Antibody variants against lumazine synthase

The starting design is an antibody Fv modeled against helices and loops of 6,7-dimethyl-8-ribityllumazine synthase from Rhodospirillales. All structures and effects on binding are computed estimates, untested by experiment.

Target: MPKKSGVAIVVGSFHKNECETMLAAAAGAIKERGMKLRAVVRVPGSYEKPLATKRLLQRDDVDAVVVLGIIEHGETAHGRVMGQSVSDALVNMQLDFMKPIGIGIIGPEVFPTQIQPRLVGHAVAAVAAVEVMLTGAESPYEV

Starting design: VH: QVQLVQSGAEVKKPGSSVKVSCKASGGTSTAYWIHWVRQAPGQGLEWIGRIFFTLGITNYNQKFKGRATITADKSTSTAYMELSSLRSEDTAVYYCARKGPNRLLGEEYWGQGTLVTVSS VL: QIQLTQSPSSLSASVGDRVTITCSASSSDTDMYWYQQKPGKAPKAWIYYTDDLLSGVPSRFSGSGSGTDYTLTISSLQPEDFATYYCQQGYETTLTFGGGTKVEIK

Structure prediction before any mutation:
Amino acid sequence: MPKKSGVAIVVGSFHKNECETMLAAAAGAIKERGMKLRAVVRVPGSYEKPLATKRLLQRDDVDAVVVLGIIEHGETAHGRVMGQSVSDALVNMQLDFMKPIGIGIIGPEVFPTQIQPRLVGHAVAAVAAVEVMLTGAESPYEV
Amino acid sequence: QVQLVQSGAEVKKPGSSVKVSCKASGGTSTAYWIHWVRQAPGQGLEWIGRIFFTLGITNYNQKFKGRATITADKSTSTAYMELSSLRSEDTAVYYCARKGPNRLLGEEYWGQGTLVTVSS
Amino acid sequence: QIQLTQSPSSLSASVGDRVTITCSASSSDTDMYWYQQKPGKAPKAWIYYTDDLLSGVPSRFSGSGSGTDYTLTISSLQPEDFATYYCQQGYETTLTFGGGTKVEIK
Repeated sequence: MPKKSGVAIVVGSFHKNECETMLAAAAGAIKERGMKLRAVVRVPGSYEKPLATKRLLQRDDVDAVVVLGIIEHGETAHGRVMGQSVSDALVNMQLDFMKPIGIGIIGPEVFPTQIQPRLVGHAVAAVAAVEVMLTGAESPYEV
Repeated sequence: QVQLVQSGAEVKKPGSSVKVSCKASGGTSTAYWIHWVRQAPGQGLEWIGRIFFTLGITNYNQKFKGRATITADKSTSTAYMELSSLRSEDTAVYYCARKGPNRLLGEEYWGQGTLVTVSS
Repeated sequence: QIQLTQSPSSLSASVGDRVTITCSASSSDTDMYWYQQKPGKAPKAWIYYTDDLLSGVPSRFSGSGSGTDYTLTISSLQPEDFATYYCQQGYETTLTFGGGTKVEIK
């Protein structure tokens, strides 16, 4: 039987056209893998992703969250600090809720020319990670 | 295996409160919801609310918001549901149920039920 | 909050009958769950995700539906199937049960 896991997407708005490309790729991958897209939440930037994700993880119809966005290299350490802070929060939420979060955030430290070639691959990989974690073996002898 | 053992039956007067306990034993997971569901005699199931055991996050059926309070004591693996301003229509069997965070991994475990009788 | 309308509220049937129970949701975005309850016992989860039978549930049971309309079907009713069946749906952070369908021996 096809898997019917509910997946939500949180996507940033920094580099909006690129983020919409990532969103389309992730949504397509969710459907192709037989999962159901339950929600898409657009947030202004990466600092807003943890709260949006936490709200979604509390939903009974959301089994996993895919988080998408871009953190570009800049003149200061702002992007690196944000990238570390957001990633730590998302990892901790996986443990707290026992629900997978697929992290498809490009960066930190990415230059503009590095963004385009990573959009679809990172989005699809985040969905693939979610699928693997949702189908995790109950038997100690699987994979 | 996981077992949920609830406190014993209670008889209460209108206007009072009742607090029902639900002690979990067995199992090793700490990431789960405890749900409270009631059933009046001859009637259907009615969801009251839930608590995420380790984090204390609660959600309530709007019907019971303001009267129901759900809490958890991690040190004793016990969840509680308190219902205030009792009326005769609150007479029911009250169940706790443990549901995992992920529907794909979820087995459900139900307590034996606690009869609460509200007599005028 | 979702409202679930379950129909019929009760039915009488004979062993071997095909039985169909319906559940209509006020929202179309989520899967339906089904519970079986026998008198004096806690409910048992029966069908997850609209059509996934839980372990130990006989293959004569099936679930189907999409959008707002869902069904539980028993292809050939057996003596142990006389019980009350509830549909259940979760939406965001709340859960709702249907009113129940009591399946009685004719």

HC and LC denote the antibody's heavy and light chains, and numbering is sequential along each chain. HC F52, L55, I57 and P101 gather around target F97, while HC R50 hydrogen bonds to the backbone of target Q58 and HC R103 pairs with target D63. The third LC loop lies along target Q58 to D60, and LC D31 and D51 form salt bridges with basic target residues. Each variant is built on and compared with the reference, the best design so far.

Q: What do HC T54K and LC D31P do together?

A: Predicted affinity increases, and this variant becomes the reference. HC K54 forms a salt bridge with target D96, where threonine had no stable contact. LC P31 gives up salt bridges to target K36 and R38 and only grazes target K4. The new charge pair may outweigh those losses, but neither substitution is tested alone.

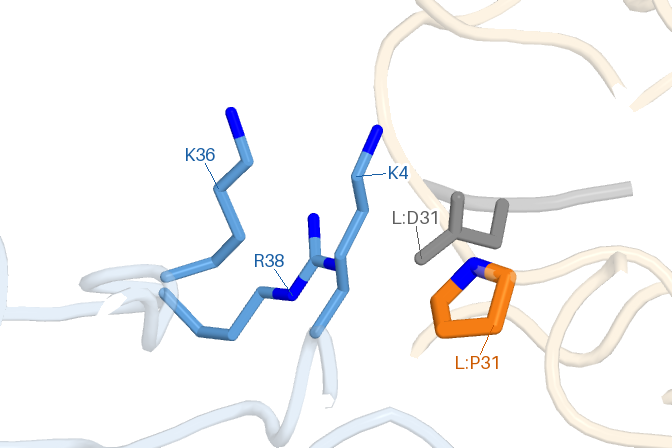
LC D31P is shown with target K4, K36 and R38, the old side chain in gray, the new in orange and the target residues in blue. Here and below, any dashes link polar atoms that lie close in one sampled model; the text counts only contacts that most of the models share.

Q: How does HC L55K fare?

A: It is expected to reduce affinity, so leucine stays. The lysine trades packing against target F97 for a salt bridge with target D96, and the antibody shifts. With HC K54 already pairing with that aspartate, nonpolar contact is probably worth more here.

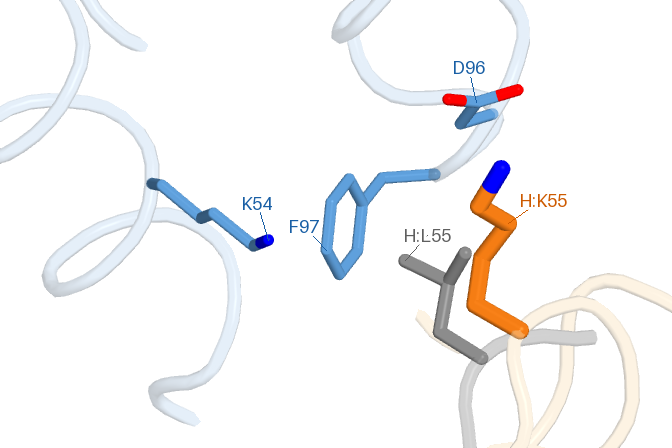
HC L55K appears beside target K54, D96 and F97.

Q: What follows from LC G90S?

A: Predicted affinity is essentially unchanged, and the reference stands. Serine hydrogen bonds to target D60, which glycine only brushed. However, HC R103 and LC L95 lose interactions with that same aspartate, which may cancel the gain.

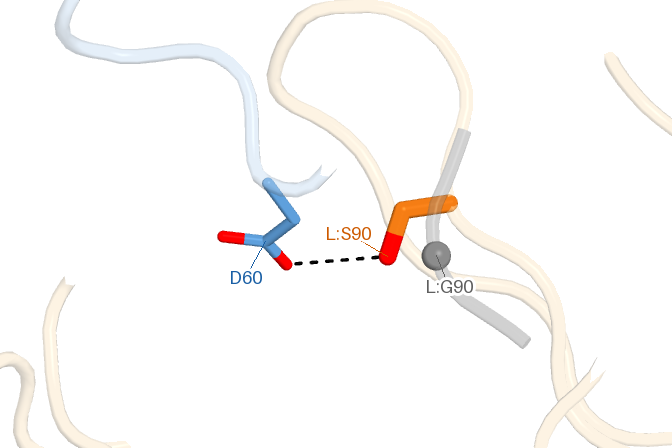
LC G90S is drawn with target D60.

Q: What about LC D29W?

A: The variant ranks worse and is set aside. The backbone hydrogen bond to target R38 disappears, and tryptophan merely skims target R38 and D61 in a shifted pose. The bulky ring seems poorly suited to this charged surface.

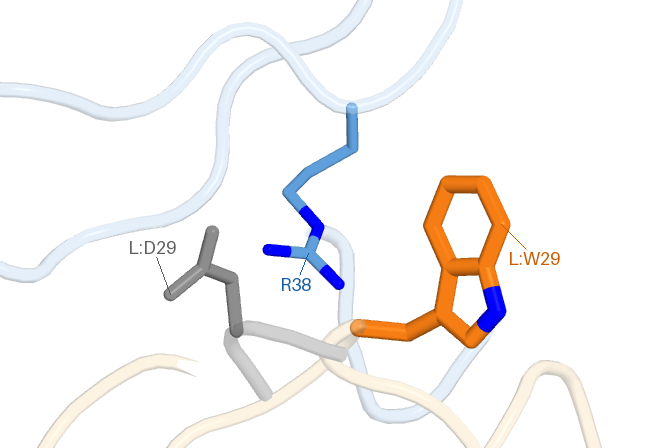
LC D29W is shown near target R38, with the old binder laid onto the new pose.

Q: What happens with HC R50Y, HC N102V and LC T30E?

A: Predicted affinity decreases sharply, and none is kept. In the reference, HC R50 hydrogen bonds to the backbone of target Q58, while the other two positions make only glancing contact. The variant cannot be placed reliably on the target, so losing that arginine is only a possible explanation.

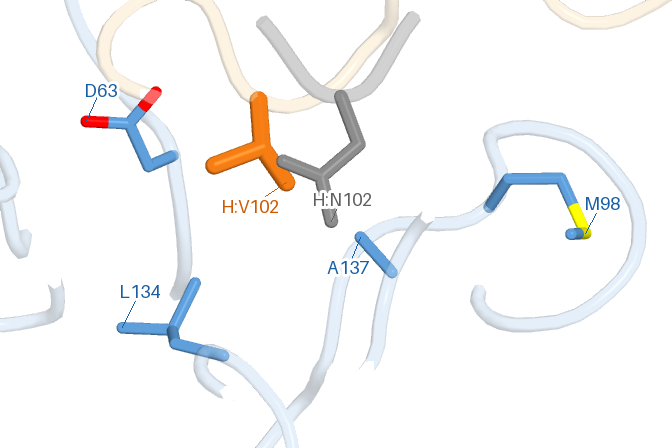
HC N102V is drawn with target D63, M98, L134 and A137.

Q: How does LC Y91H compare?

A: It ranks about level, and tyrosine remains. Tyrosine scarcely reaches target D61 and histidine makes no lasting contact, suggesting that this side chain contributes little.

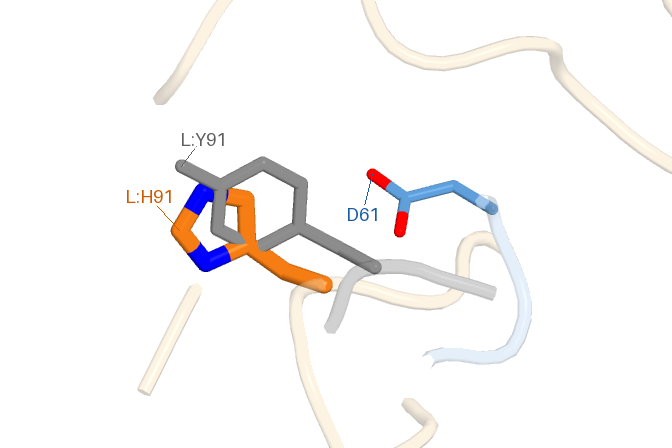
LC Y91H appears with target D61.

Q: What comes of LC D29Y, T30N and E92W?

A: They are predicted to destabilize the complex and are dropped. LC Y29 loses the backbone hydrogen bond to target R38, and LC N30 stays peripheral. LC W92 rests against target R55 and R59 but lacks the earlier backbone hydrogen bonds to target D60 and D61. Added packing may not repay the lost bonds, though the individual effects are unresolved.

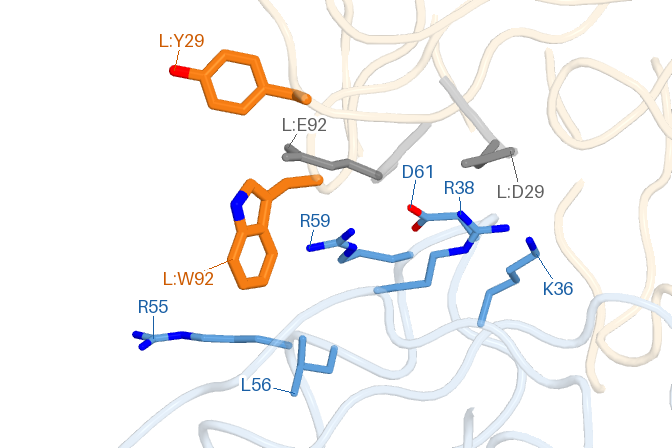
LC E92W and D29Y are shown with target K36, R38, R55, L56, R59 and D61.

Q: And HC I57Y with LC Y48G and Y49L?

A: This variant ranks far worse, leaving the reference in place. HC Y57 retains packing against target Q58 and F97 and adds a hydrogen bond to target K54. LC L49 still meets target K4 but cannot supply tyrosine's hydrogen bond to target D63. LC position 48, in the framework, has no steady target contact either way, although glycine might weaken support for the neighboring loop. No single substitution can be blamed.

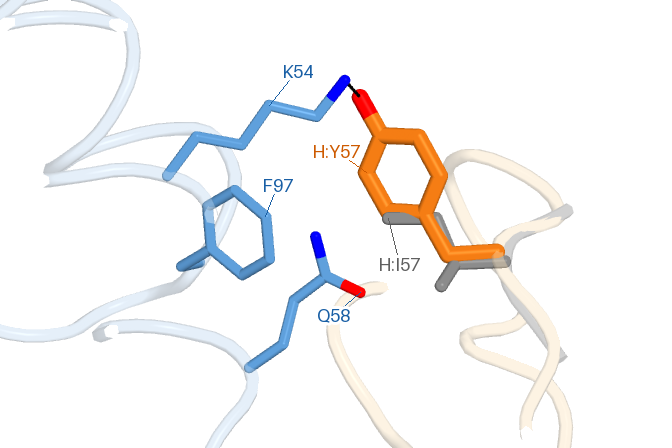
HC I57Y appears beside target K54, Q58 and F97.

Q: What is the effect of HC L55F and N102F?

A: The pair is expected to reduce affinity and is not retained. HC F55 contacts target D96 as well as F97, and HC F102 leans on target M98, which asparagine only grazed. HC R103 loses packing against target D60, but the contacts do not clearly explain the decline.

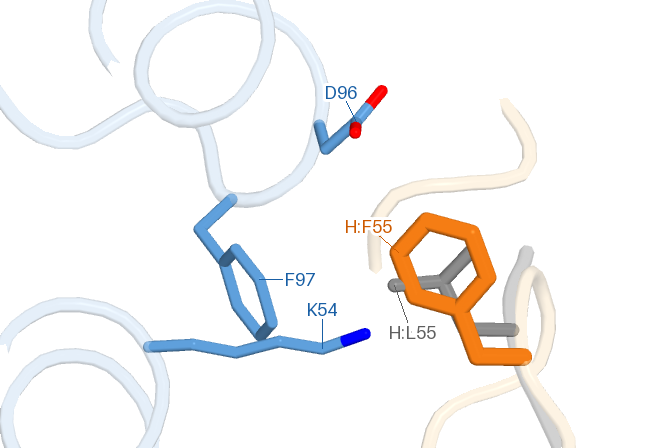
HC L55F is drawn with target K54, D96 and F97.

Q: What does HC R103H do?

A: Predicted affinity decreases, so arginine stays. A salt bridge and packing with target D60 give way to a hydrogen bond with target D63. Shorter and mostly neutral, histidine is probably a poorer partner for this acidic loop.

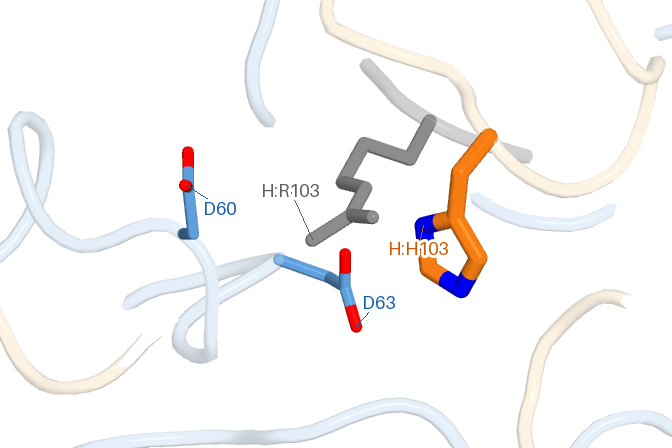
HC R103H is shown with target D60 and D63.

Q: Where does LC L95D rank?

A: It ranks about the same and is not adopted. Leucine's packing against target D60 is replaced by two negative charges close together, the pose moves, and LC E92 loses its backbone hydrogen bonds. A salt bridge gained between LC D51 and target K4 may partly compensate.

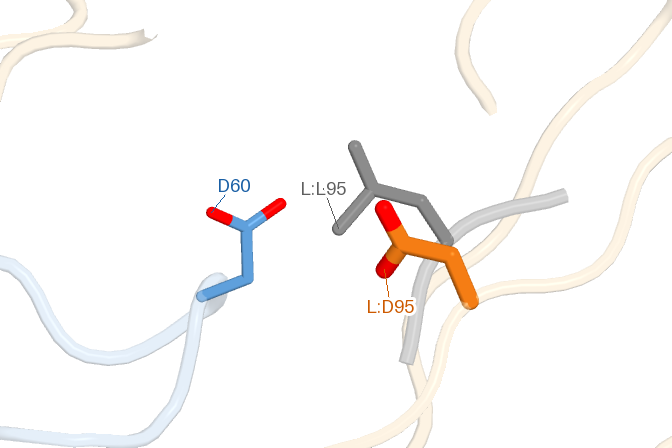
LC L95D appears beside target D60.

Q: What happens with HC I57V?

A: It is predicted to destabilize the complex, and isoleucine is retained. Isoleucine fits against target Q58 and F97, whereas valine, one carbon smaller, hardly reaches the glutamine and loses the ring. That extra reach appears to matter.

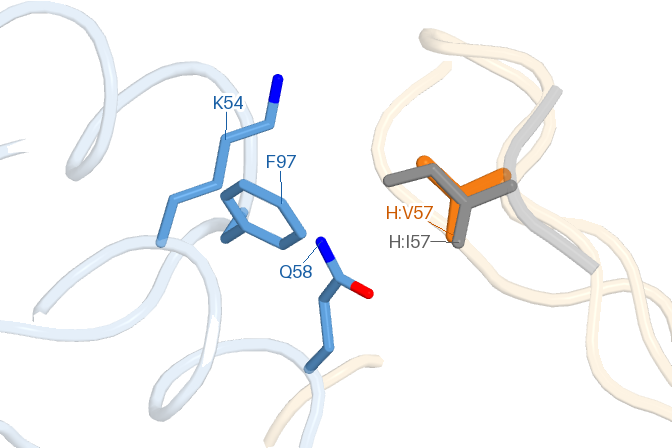
HC I57V is drawn with target K54, Q58 and F97.

Q: How do HC G106R, LC G90S and LC E92G fare together?

A: They are expected to enhance affinity, and all three enter the reference. LC S90 hydrogen bonds to target D60, while LC G92 keeps the backbone bond to that residue but sheds contacts with target R59 and D61. HC R106, like glycine before it, has no stable target contact. Nearby, HC N102 gains a hydrogen bond to the backbone of target M98, and HC R103 moves from target D60 to K3 and S5. Since LC G90S alone was neutral, the gain probably requires at least one of its companions.

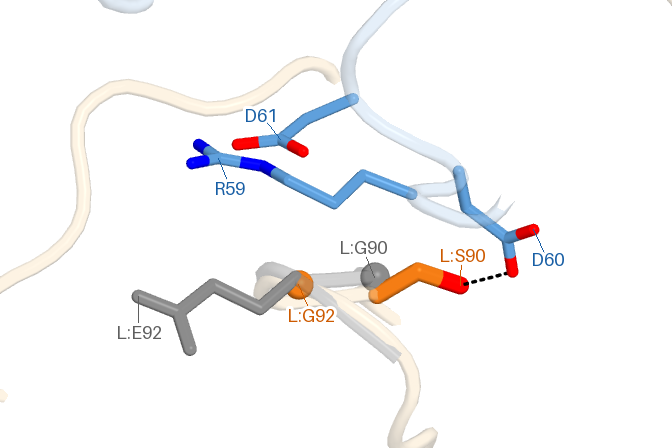
LC E92G and G90S are shown with target R59, D60 and D61.

Q: What does LC T30N do on its own?

A: Predicted affinity holds steady, and threonine stays. Asparagine turns a glancing contact with target R38 into a hydrogen bond, perhaps worth little more than the bonds to water it replaces.

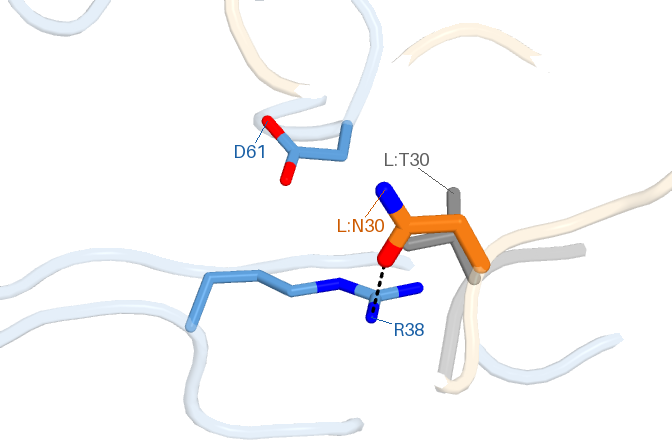
LC T30N appears with target R38 and D61.

Q: What about HC N102D with HC L105Y?

A: The pair is expected to reduce affinity greatly and is discarded. HC D102 loses the hydrogen bond to the backbone of target M98, and HC Y105 loses leucine's packing against the same residue. Loosening both holds on this methionine is a plausible cause, though their shares cannot be separated.

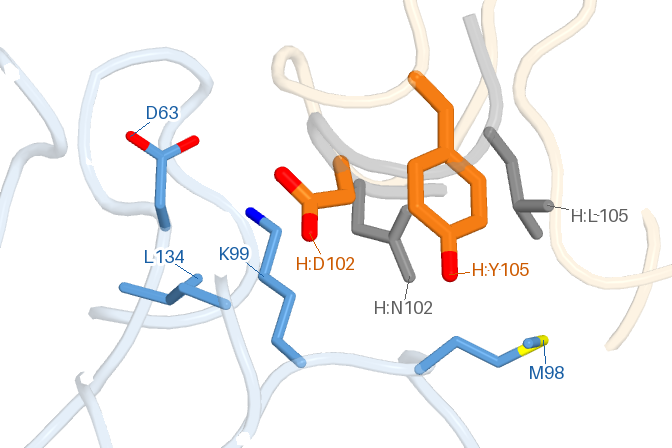
HC L105Y and N102D are drawn with target D63, M98, K99 and L134.

Q: How does HC L104I compare?

A: The ranking hardly moves, so leucine remains. Packing passes from target G136 to L134, suggesting that either nonpolar shape can find a resting place here.

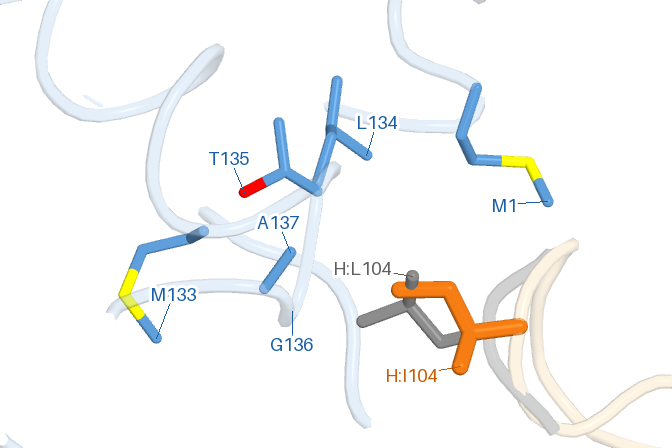
HC L104I is shown with target M1 and M133 through A137.

Q: What follows from HC N59H?

A: It is predicted to stabilize the complex and joins the reference. Asparagine had no persistent contact, whereas histidine both packs against target Q58 and hydrogen bonds to it. A polar ring seems well matched to this glutamine.

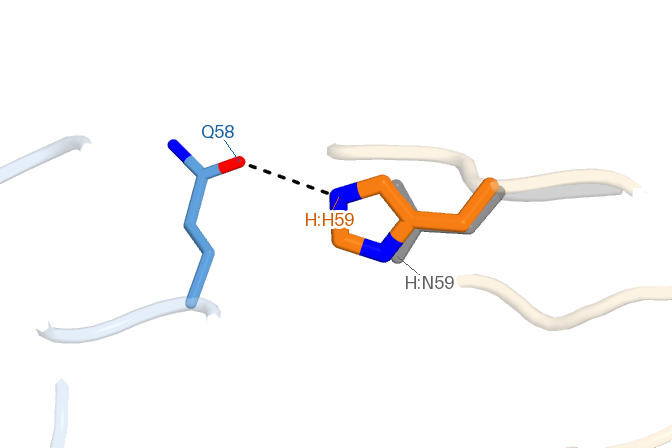
HC N59H appears beside target Q58.

The best design overall carries HC T54K, N59H and G106R with LC D31P, G90S and E92G. It ranks far better than the start, and its interface is predicted with confidence.

Final design: VH: QVQLVQSGAEVKKPGSSVKVSCKASGGTSTAYWIHWVRQAPGQGLEWIGRIFFKLGITHYNQKFKGRATITADKSTSTAYMELSSLRSEDTAVYYCARKGPNRLLREEYWGQGTLVTVSS VL: QIQLTQSPSSLSASVGDRVTITCSASSSDTPMYWYQQKPGKAPKAWIYYTDDLLSGVPSRFSGSGSGTDYTLTISSLQPEDFATYYCQQSYGTTLTFGGGTKVEIK

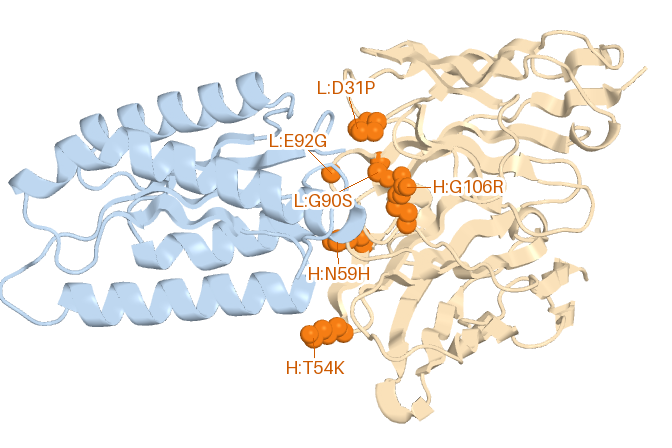
The final complex is shown with the target in pale blue, the binder in pale orange and side chains that differ from the start as orange spheres.

The predictions favor nonpolar cover over target F97 and M98, supplied by HC F52, L55, I57, P101 and L105, with polar partners around it: HC K54 for target D96, HC R50 and H59 for target Q58, and HC N102 for the backbone of target M98. Target D60 and D63 suit the long, positive side chains of HC R50 and R103 and accept hydrogen bonds from LC Y49, LC S90 and the backbone of LC G92.

The models argue against lysine at HC 55, shorter side chains at HC 57 and 103, and a bulky ring at LC 29. Combined variants also suggest caution in replacing HC R50, N102 and L105 or LC Y48 and Y49. An added hydrogen bond or salt bridge looks most useful when the existing packing and backbone bonds survive.